The target is an ATPase AAA-type core domain-containing protein.

Target sequence: MESSQIKTSLEKKQELLSHHVRLVAKKMSHSLLIYGAQGGMGKSRTVLQVLDEYGVDPVLINSHITPLALYGVLWQHREDSILFFDDVDSMFSSMPHLGLLRSALWGSPRIVTYNSSQLSNLPSSFEFTSRVIFAVNVIPKNDAFKAVLSRCDQFELSATNGEVIEMMRNLSSEGFHGVTPDECVEVIDYIESNAEDRQLSLRLLGPSLRKLKYAHEEGIDWRPLIKSQLSSLGRKQVATKRLDNKSADAKVMKQAIEKHPESPADQQTFFCNTTGKSRASFFRARQRYLKMQEESE

Starting minibinder: SLRDEELIFDFLLSILFGDEEGRFRLRIDGNKLILVVNVNDDDADDVELFLRFQRRRFDESGDGEFEIIVRR

The two are predicted to dock like this:
């Protein structure tokens, strides 16, 4: 029994995904949506390998399919099957496709209908009792797809910042190229404390450790070198956060003007350093703030 | 099992490094789990650290042999 066999959160996340697929394979769930921004191959392999474990040969849809062809596939495999929709983003932007998928997933019973004069060997409606798995990279922001989402078990397949940080600690536990384990902890603690709402990547660790090593050799502070890297990362913002950003920007702009009332250049430096935003963002925030002050009089 | 290890490592590679075609390939050959790495970038510290992690995890499992093949 070894303490080094404690699994990381990412390893446990793979296990959890496998369990969600098993629920579908065992007919305990009729649908699963797997989504994530960071890759599709791990999703597909996990699904296929778990289904193979249960002797299931899924119906794979991984290329463009017309609405009529989709109706035909749903009819042909309407019972005792698993359909696996893998990387078919264009289908999820199509109202006819989404209508069919919504019907296949919702109701008691689930009735799929296609009203076209081109039906020659297909019924105009049928009950769909098979199971469905979707693997997508990005969730479309349309109401029809949202209706499909509400009928599915959902699993987000992405690395949270906490999971990335945990992996960084695990990877560097014995040091790295002359940086001691304690120094690695210092760097990782700094990254964690200064990440805020930015999406961290494992690619930050090696370069950050090298920055610490360089800074020690030169007798300077390593923290600003890493902070610059972190400032260049994209933020994980949503619509609600964008509303909050405008209010937060106004607060920072107020501070910038109070600290540097005679220097727009110093205001810009303060604002951009504090918010991590561009020059253009500064000028827009300043204009909004000054206009707001005029209107309050 | 080697199959369980292959699934876990493939998942970690995908989620941590993305789905870059041809950069990483895992396969099972007998009692070996083989990772093929196509080297187009000499400064990939993150890859080096992760390969060290994978070898440690595999050695702890005792399920067989782990081999890394580097291609150019």
């Amino acid at each position: 029994m070894e303490s080094s066999q404690i699994k990381t959160s990412l390893e446990k996340k793979q296990e959890l995904l496998s369990h969600h697929v098993r629920l579908v394979a065992k007919k305990m769930s009729h649908s699963l949506l797997i989504y994530g921004a960071q890759g599709g191959m791990g999703k597909s392999r996990t699904v296929l390998q778990v289904l193979d474990e249960y002797g299931v040969d899924p119906v794979l849809i991984n290329s463009h399919i017309t609405p009529l062809a989709l109706y035909g596939v749903l009819w042909q495999h309407r019972e005792d099957s698993i359909l696996f929709f893998d990387d078919v983003d264009s289908m999820f932007s199509s109202m006819p496709h989404l209508g069919l998928l919504r019907s296949a997933l919702w109701g008691s019973p689930r009735i799929v209908t296609y009203n076209s004069s081109q039906l020659s060997n297909l019924p105009s409606s049928f009950e769909f009792t098979s199971r469905v798995i979707f693997a997508v990279n990005v969730i479309p922001k349309n109401d029809a797809f949202k209706a499909v989402l509400s009928r599915c078990d959902q699993f987000e397949l992405s690395a949270t910042n906490g999971e990335v940080i945990e992996m960084m600690r695990n990877l560097s536990s014995e040091g790295f190229h002359g940086v001691t384990p304690d120094e690695c902890v210092e760097v990782i603690d700094y990254i964690e404390s200064n990440a805020e709402d930015r999406q961290l990547s494992l690619r930050l660790l090696g370069p950050s450790l090298r920055k610490l090593k360089y800074a020690h050799e030169e007798g300077i502070d390593w923290r600003p070198l890493i902070k610059s890297q972190l400032s260049s990362l994209g933020r994980k913002q949503v619509a609600t956060k964008r509303l909050d950003n405008k209010s937060a920007d106004a607060k920072v702009m107020k501070q910038a003007i109070e600290k540097h009332p005679e220097s727009p250049a110093d205001q810009q430096t303060f604002f951009c350093n504090t918010t991590g935003k561009s020059r253009a963002s500064f000028f827009r925030a300043r204009q909004r703030y000054l206009k707001m002050q005029e209107e309050s009089e | 099992s080697l199959r369980d290890e292959e699934l876990i490592f493939d998942f970690l590679l995908s989620i941590l490094f993305g789905d870059e075609e041809g950069r990483f390939r895992l396969r099972i050959d007998g009692n070996k789990l083989i990772l093929v790495v196509n080297v187009n970038d000499d400064d990939a510290d993150d890859v080096e650290l992760f390969l060290r992690f994978q070898r440690r995890r595999f050695d702890e499992s005792g399920d067989g042999e782990f081999e890394i093949i580097v291609r150019r």

All structures and binding changes described here are computed predictions, not measurements.

## Mutant 1: S14T/R57G

The binder's Ser14, in helix 1, hydrogen-bonds to the backbone of target Gly42. Its Arg57, in helix 2, forms a salt bridge with target Glu11 and hydrogen bonds to the backbone of Ser4 and Ile6. The mutant ranks far below the starting design, which remains the template. No reliable complex emerges, plausibly because glycine removes those arginine contacts and loosens the helix, though Thr14 may contribute.

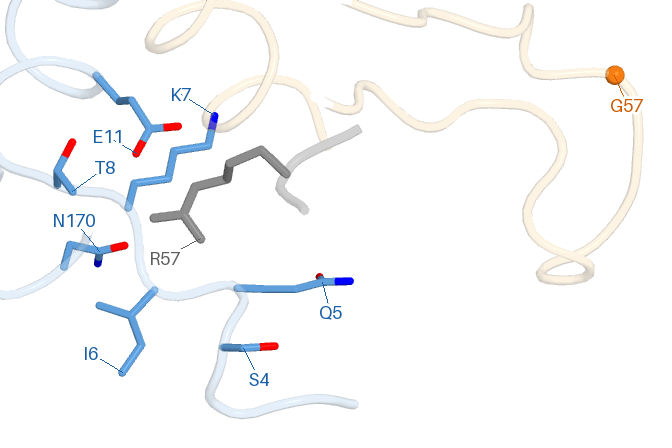
R57G overlaid on the template's pose near target Ser4, Ile6 and Glu11, with the old residue gray, the new orange and the target blue. These views use one predicted model apiece and draw its polar contacts as dashes; only those that persist from model to model count as bonds in the text.

## Mutant 2: L49M/F53L

These helix 2 residues share a largely hydrophobic patch: Leu49 touches target Leu171, Phe176 and Leu205, and Phe53 touches Met167, Asn170 and Leu171. The modelled interaction gets weaker, and the binder's placement becomes uncertain. Both replacements are nonpolar, so the patch may be selective about shape.

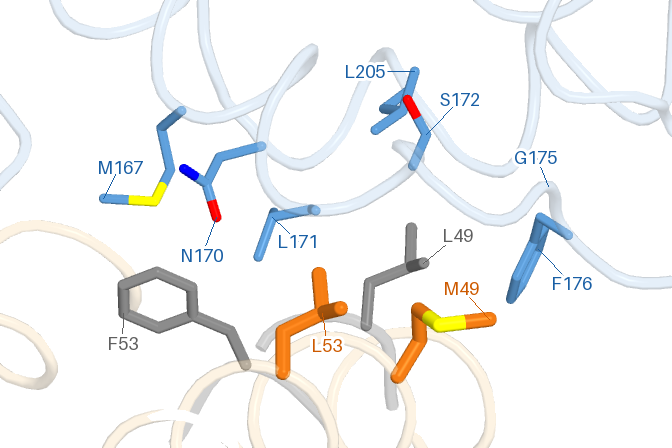
L49M/F53L overlaid on the template's pose, beside target Met167, Leu171 and Phe176.

## Mutant 3: L7S/R56Y

Binder Leu7 lies against target Gln14, Thr46 and Gln49, while binder Arg56 hydrogen-bonds to target Asn170. The predicted loss is large, with no dependable pose. Serine probably leaves the leucine's space unfilled, and tyrosine may not reproduce arginine's hydrogen bonds.

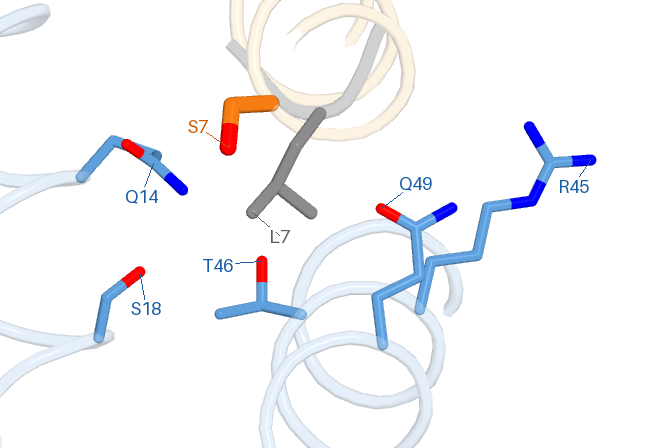
L7S overlaid on the template's pose, near target Gln14, Thr46 and Gln49.

## Mutant 4: R3E/F53M

Arg3 of the binder pairs with target Asp52, and Phe53 covers the target's Met167 and Leu171. This mutant is expected to be a weaker binder. Its geometry is unresolved, but a carboxylate facing Asp52 and the loss of an aromatic ring are both plausible costs.

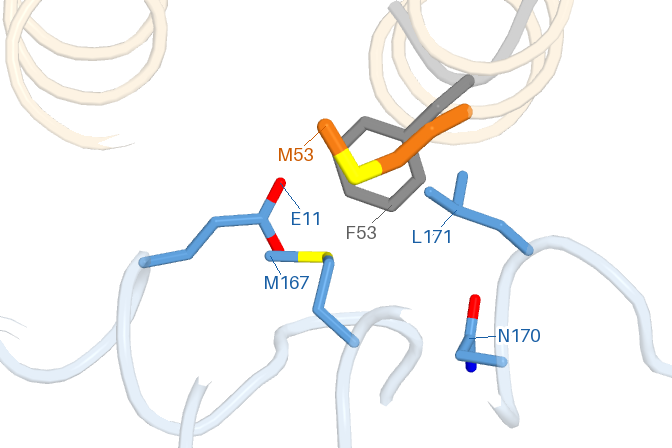
F53M with target Met167, Asn170 and Leu171.

## Mutant 5: R3K/L7F

Both mutations fall early in helix 1, where Arg3 meets target Asp52 and Leu7 sits among target Gln14, Thr46 and Gln49. The mutant ranks much lower and cannot be placed with confidence. Since lysine keeps the charge, the bulkier phenylalanine is my suspect, although neither change is tested alone.

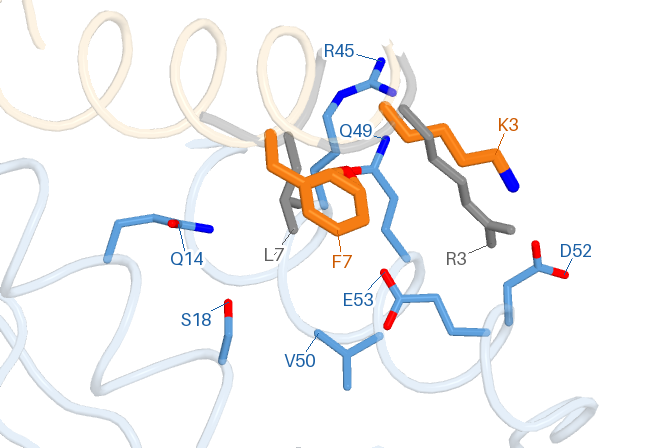
R3K/L7F with target Gln14, Gln49 and Asp52.

## Mutant 6: E6D/F53M

Binder Glu6 only grazes target Gln49, whereas Phe53 rests on target Met167, Asn170 and Leu171. The modelled interaction gets much weaker, leaving no trustworthy contacts to inspect. F53M has now appeared in two losses, and aspartate, a poorer helix former than glutamate, may add its own penalty.

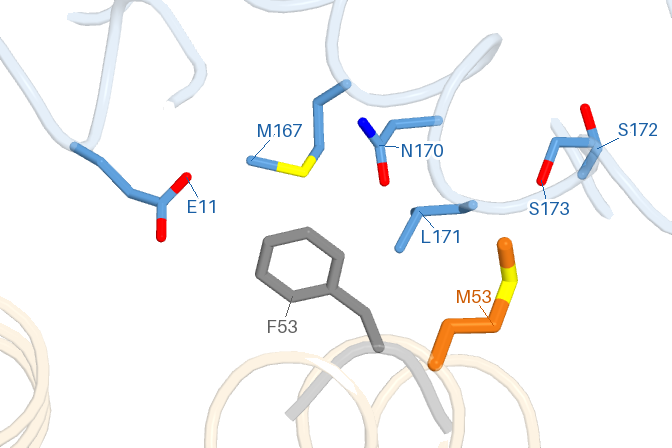
F53M overlaid on the template's pose, near target Met167, Asn170 and Leu171.

## Mutant 7: D10L/D46E

The binder's Asp10 forms a salt bridge with target Arg45, and its Asp46 leans on target Arg203. The result is a predicted gain, and this becomes the template. Binder Leu10 now contacts target Met41 and Arg45, while Glu46 touches target Leu202 and Arg203 and hydrogen-bonds to the Gly206 backbone. Nonpolar packing, glutamate's longer reach, or both apparently outweigh the lost salt bridge.

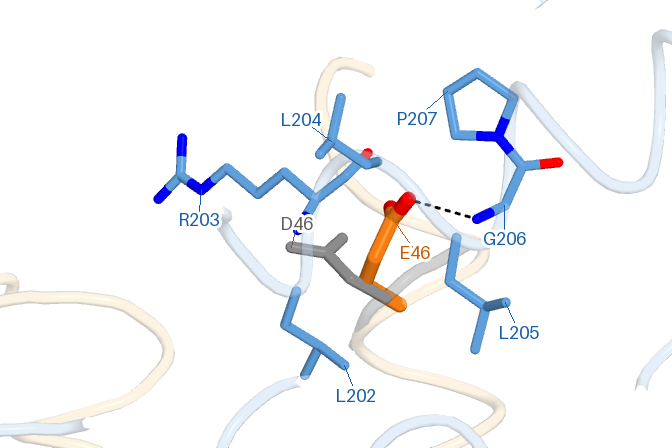
D46E with target Leu202, Arg203 and Gly206.

## Mutant 8: I8T/R56K

Binder Ile8 touches target Gln14, and Arg56 hydrogen-bonds to the side chain and backbone of target Asn170. The mutant ranks higher, so both mutations are carried forward. Thr8 hydrogen-bonds to Gln14, and Lys56 trades Asn170 for a salt bridge with target Glu174. Each finds a complementary polar partner, and either could explain the improvement.

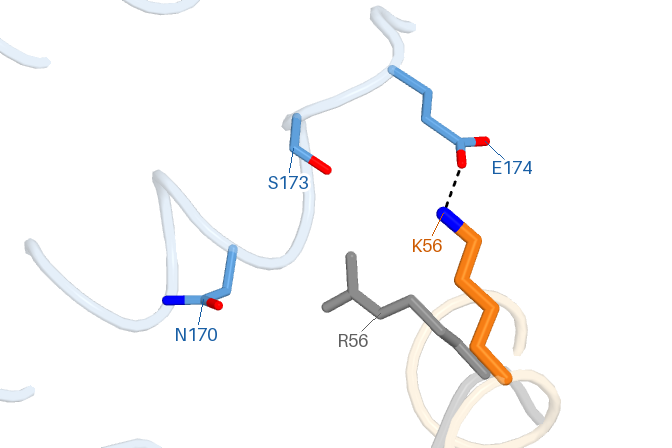
R56K with target Asn170, Ser173 and Glu174.

## Mutant 9: E6D/F11Y

In this template, Glu6 just brushes target Arg45, while Phe11 nestles among target Lys13, Gln14, Leu17 and Leu157. A far weaker binder is expected, and no convincing pose is found. Tyrosine's hydroxyl may be unwelcome beside the leucines, but E6D also featured in an earlier large loss.

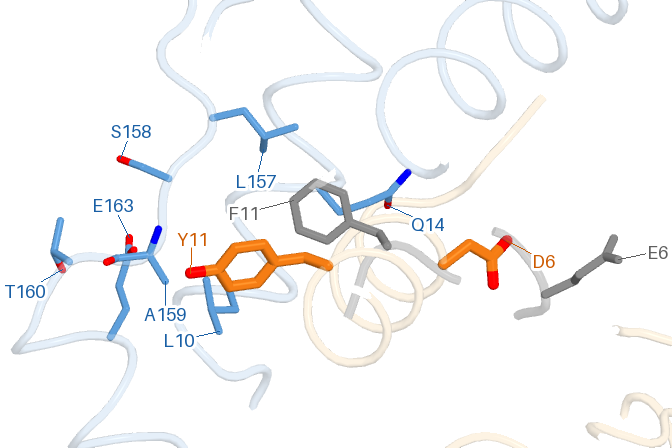
E6D/F11Y overlaid on the template's pose, near target Leu10, Gln14 and Leu157.

## Mutant 10: F11W/D45F

Binder Phe11, beside target Leu17 and Leu157, changes together with Asp45, which touches target Phe176 and pairs with Arg210. The mutant ranks far lower, without a settled binding mode. Tryptophan may be too large for its site, and phenylalanine at position 45 cannot keep the salt bridge.

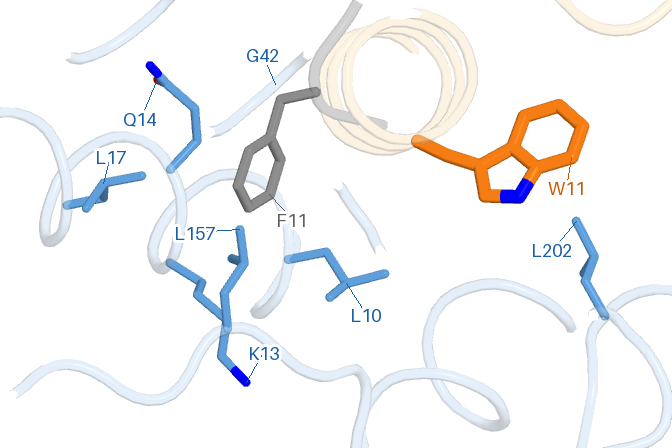
F11W overlaid on the template's pose, among target Lys13, Gln14, Leu17 and Leu157.

## Mutant 11: R3L/D19E

The template's Arg3 pairs with target Asp52 and meets Gln49 through packing and a backbone hydrogen bond. Its loop residue Asp19 hydrogen-bonds to the backbone of target Gly40. Here there is a predicted loss. Leu3 retains only the packing against Gln49, and Glu19 merely skims the target loop from Gln38 to Met41. Losing polar contacts at both sites is the likely cause.

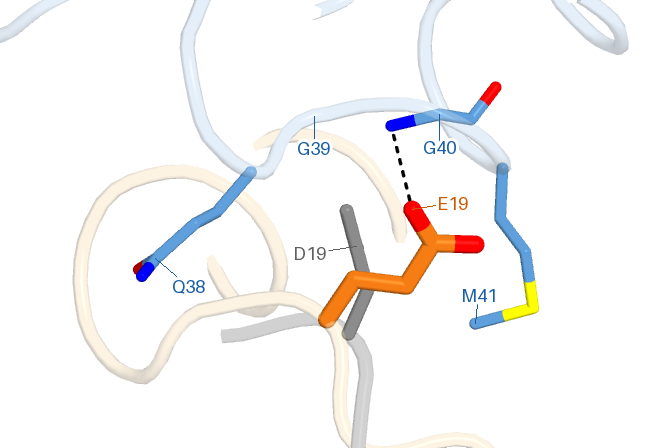
D19E with target Gln38, Gly39, Gly40 and Met41.

## Mutant 12: F11M/F50M

Two binder rings are replaced: Phe11, surrounded by target Lys13, Gln14, Leu17 and Leu157, and Phe50, which scarcely reaches target Leu171. The modelled interaction weakens sharply, and the arrangement is uncertain. With tyrosine, tryptophan and methionine all appearing in large losses, position 11 seems to need phenylalanine's particular shape, though each came with a second mutation.

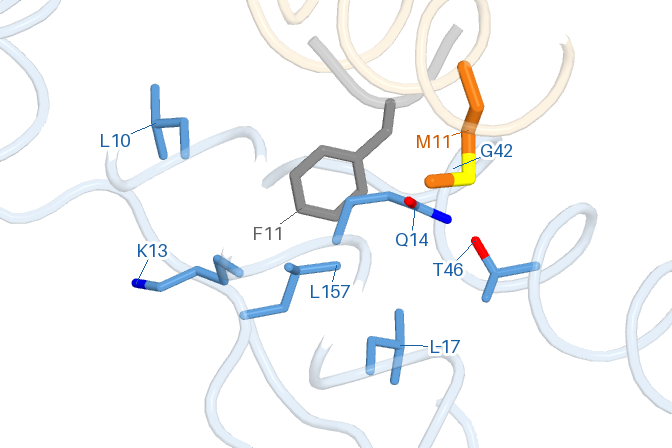
F11M overlaid on the template's pose, among target Gln14, Leu17 and Leu157.

## Mutant 13: L7V/D45A

Binder Leu7 contacts target Gln14, Arg45, Thr46 and Gln49, and binder Asp45 engages target Phe176 and Arg210. The mutant ranks lower. Val7 no longer reaches Gln14, and Ala45 keeps Phe176 but gives up the salt bridge. The binder also loses Thr8's hydrogen bond and some packing by Arg3 and Ser14, suggesting that helix 1 sits less snugly.

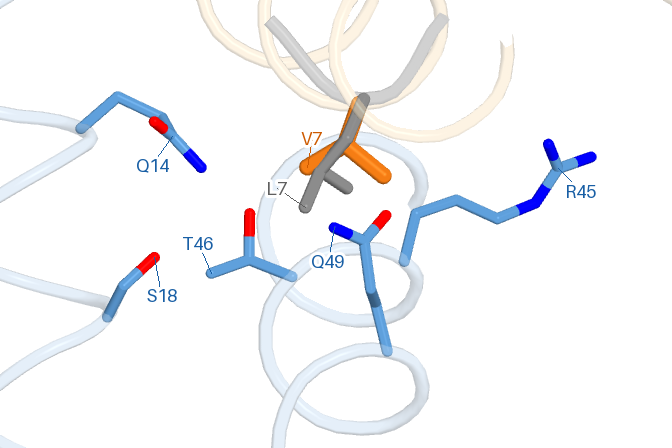
L7V with target Gln14, Arg45, Thr46 and Gln49.

## Mutant 14: E6K/E46N

The binder's Glu6 makes marginal contact with target Arg45, while its Glu46 touches target Leu202 and Arg203 and hydrogen-bonds to the Gly206 backbone. This mutant is expected to be a stronger binder and becomes the template. Lys6 hydrogen-bonds to target Gln49, and Asn46 to the backbone of both Arg203 and Gly206.

Contacts along helix 1 also rearrange. Binder Arg3 leaves target Gln49 and Asp52 for Glu53, binder Leu7 gains target Val50, and binder Asp4 escapes the like charge of Glu53 and pairs with target Arg22. Better charge matching may therefore matter alongside the new hydrogen bonds.

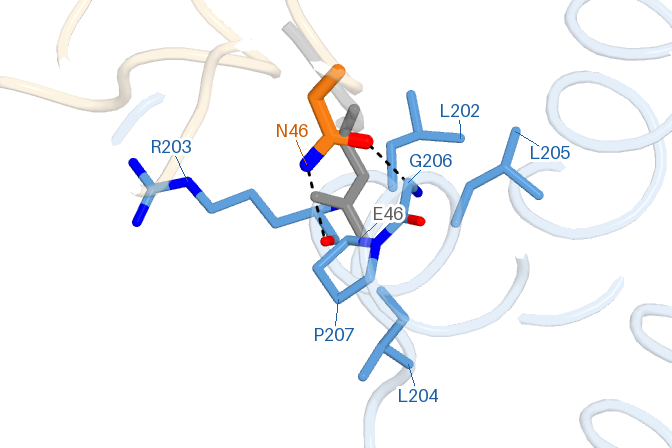
E46N with target Leu202, Arg203 and Gly206.

## Mutant 15: L7K/N46S

Binder Leu7 now rests on target Gln49 and Val50, and Asn46 holds the target backbone at Arg203 and Gly206. A large predicted loss follows. Ser46 keeps those hydrogen bonds and adds one to target Leu202, but Lys7 loses Val50. The binder's Arg3 packing, Asp4 salt bridge and Lys6 hydrogen bond also disappear, although its Thr8 and Leu12 gain packing. That pattern points toward Lys7 disturbing the start of helix 1, without isolating it.

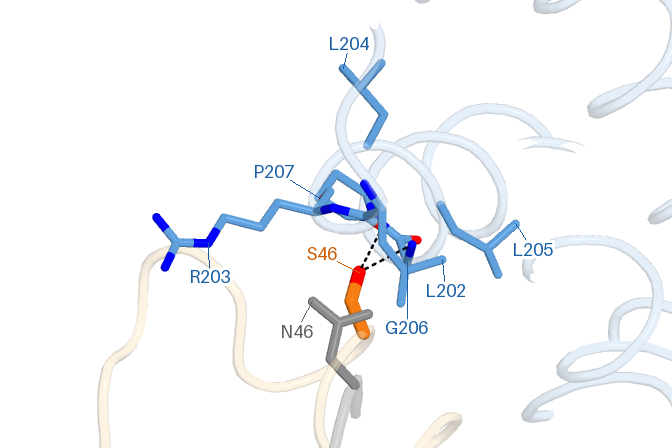
N46S with target Leu202, Arg203 and Gly206.

## What the predictions favor

The best design is mutant 14, which carries E6K/I8T/D10L/D46N/R56K relative to the start and ranks far above it.

Final sequence: SLRDEKLTFLFLLSILFGDEEGRFRLRIDGNKLILVVNVNDDDADNVELFLRFQRKRFDESGDGEFEIIVRR

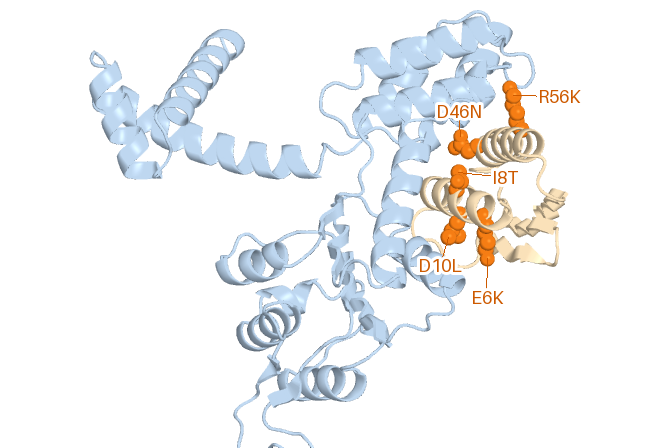
The final complex, with the target pale blue, the binder pale orange and the side chains that differ from the start as orange spheres.

The predictions favor well-fitted hydrophobic side chains on both binder helices. In helix 1, these are Leu7 against target Gln49 and Val50, Leu10 against target Arg45 and Gln49, and Phe11, which ends up among target Leu10, Gln14, Met41 and Leu157. In helix 2, Leu49, Phe50 and Phe53 cover the target patch formed by Met167, Leu171, Phe176, Leu202 and Leu205.

Around them, the modelled interface favors complementary charges: binder Asp4 and Asp45 facing target Arg22 and Arg210, and binder Lys56 and Arg57 facing target Glu174 and Glu11. Hydrogen-bonding side chains suit binder positions 6, 19 and 46, with lysine reaching target Gln49 and aspartate and asparagine engaging the target's backbone.

Because the mutations come in pairs, individual preferences remain inferences. Still, the predictions argue against resizing or charging binder Leu7, replacing Phe11 or Phe53 even with other hydrophobic residues, putting aspartate at position 6, and stripping the charge from Asp45 or Arg57.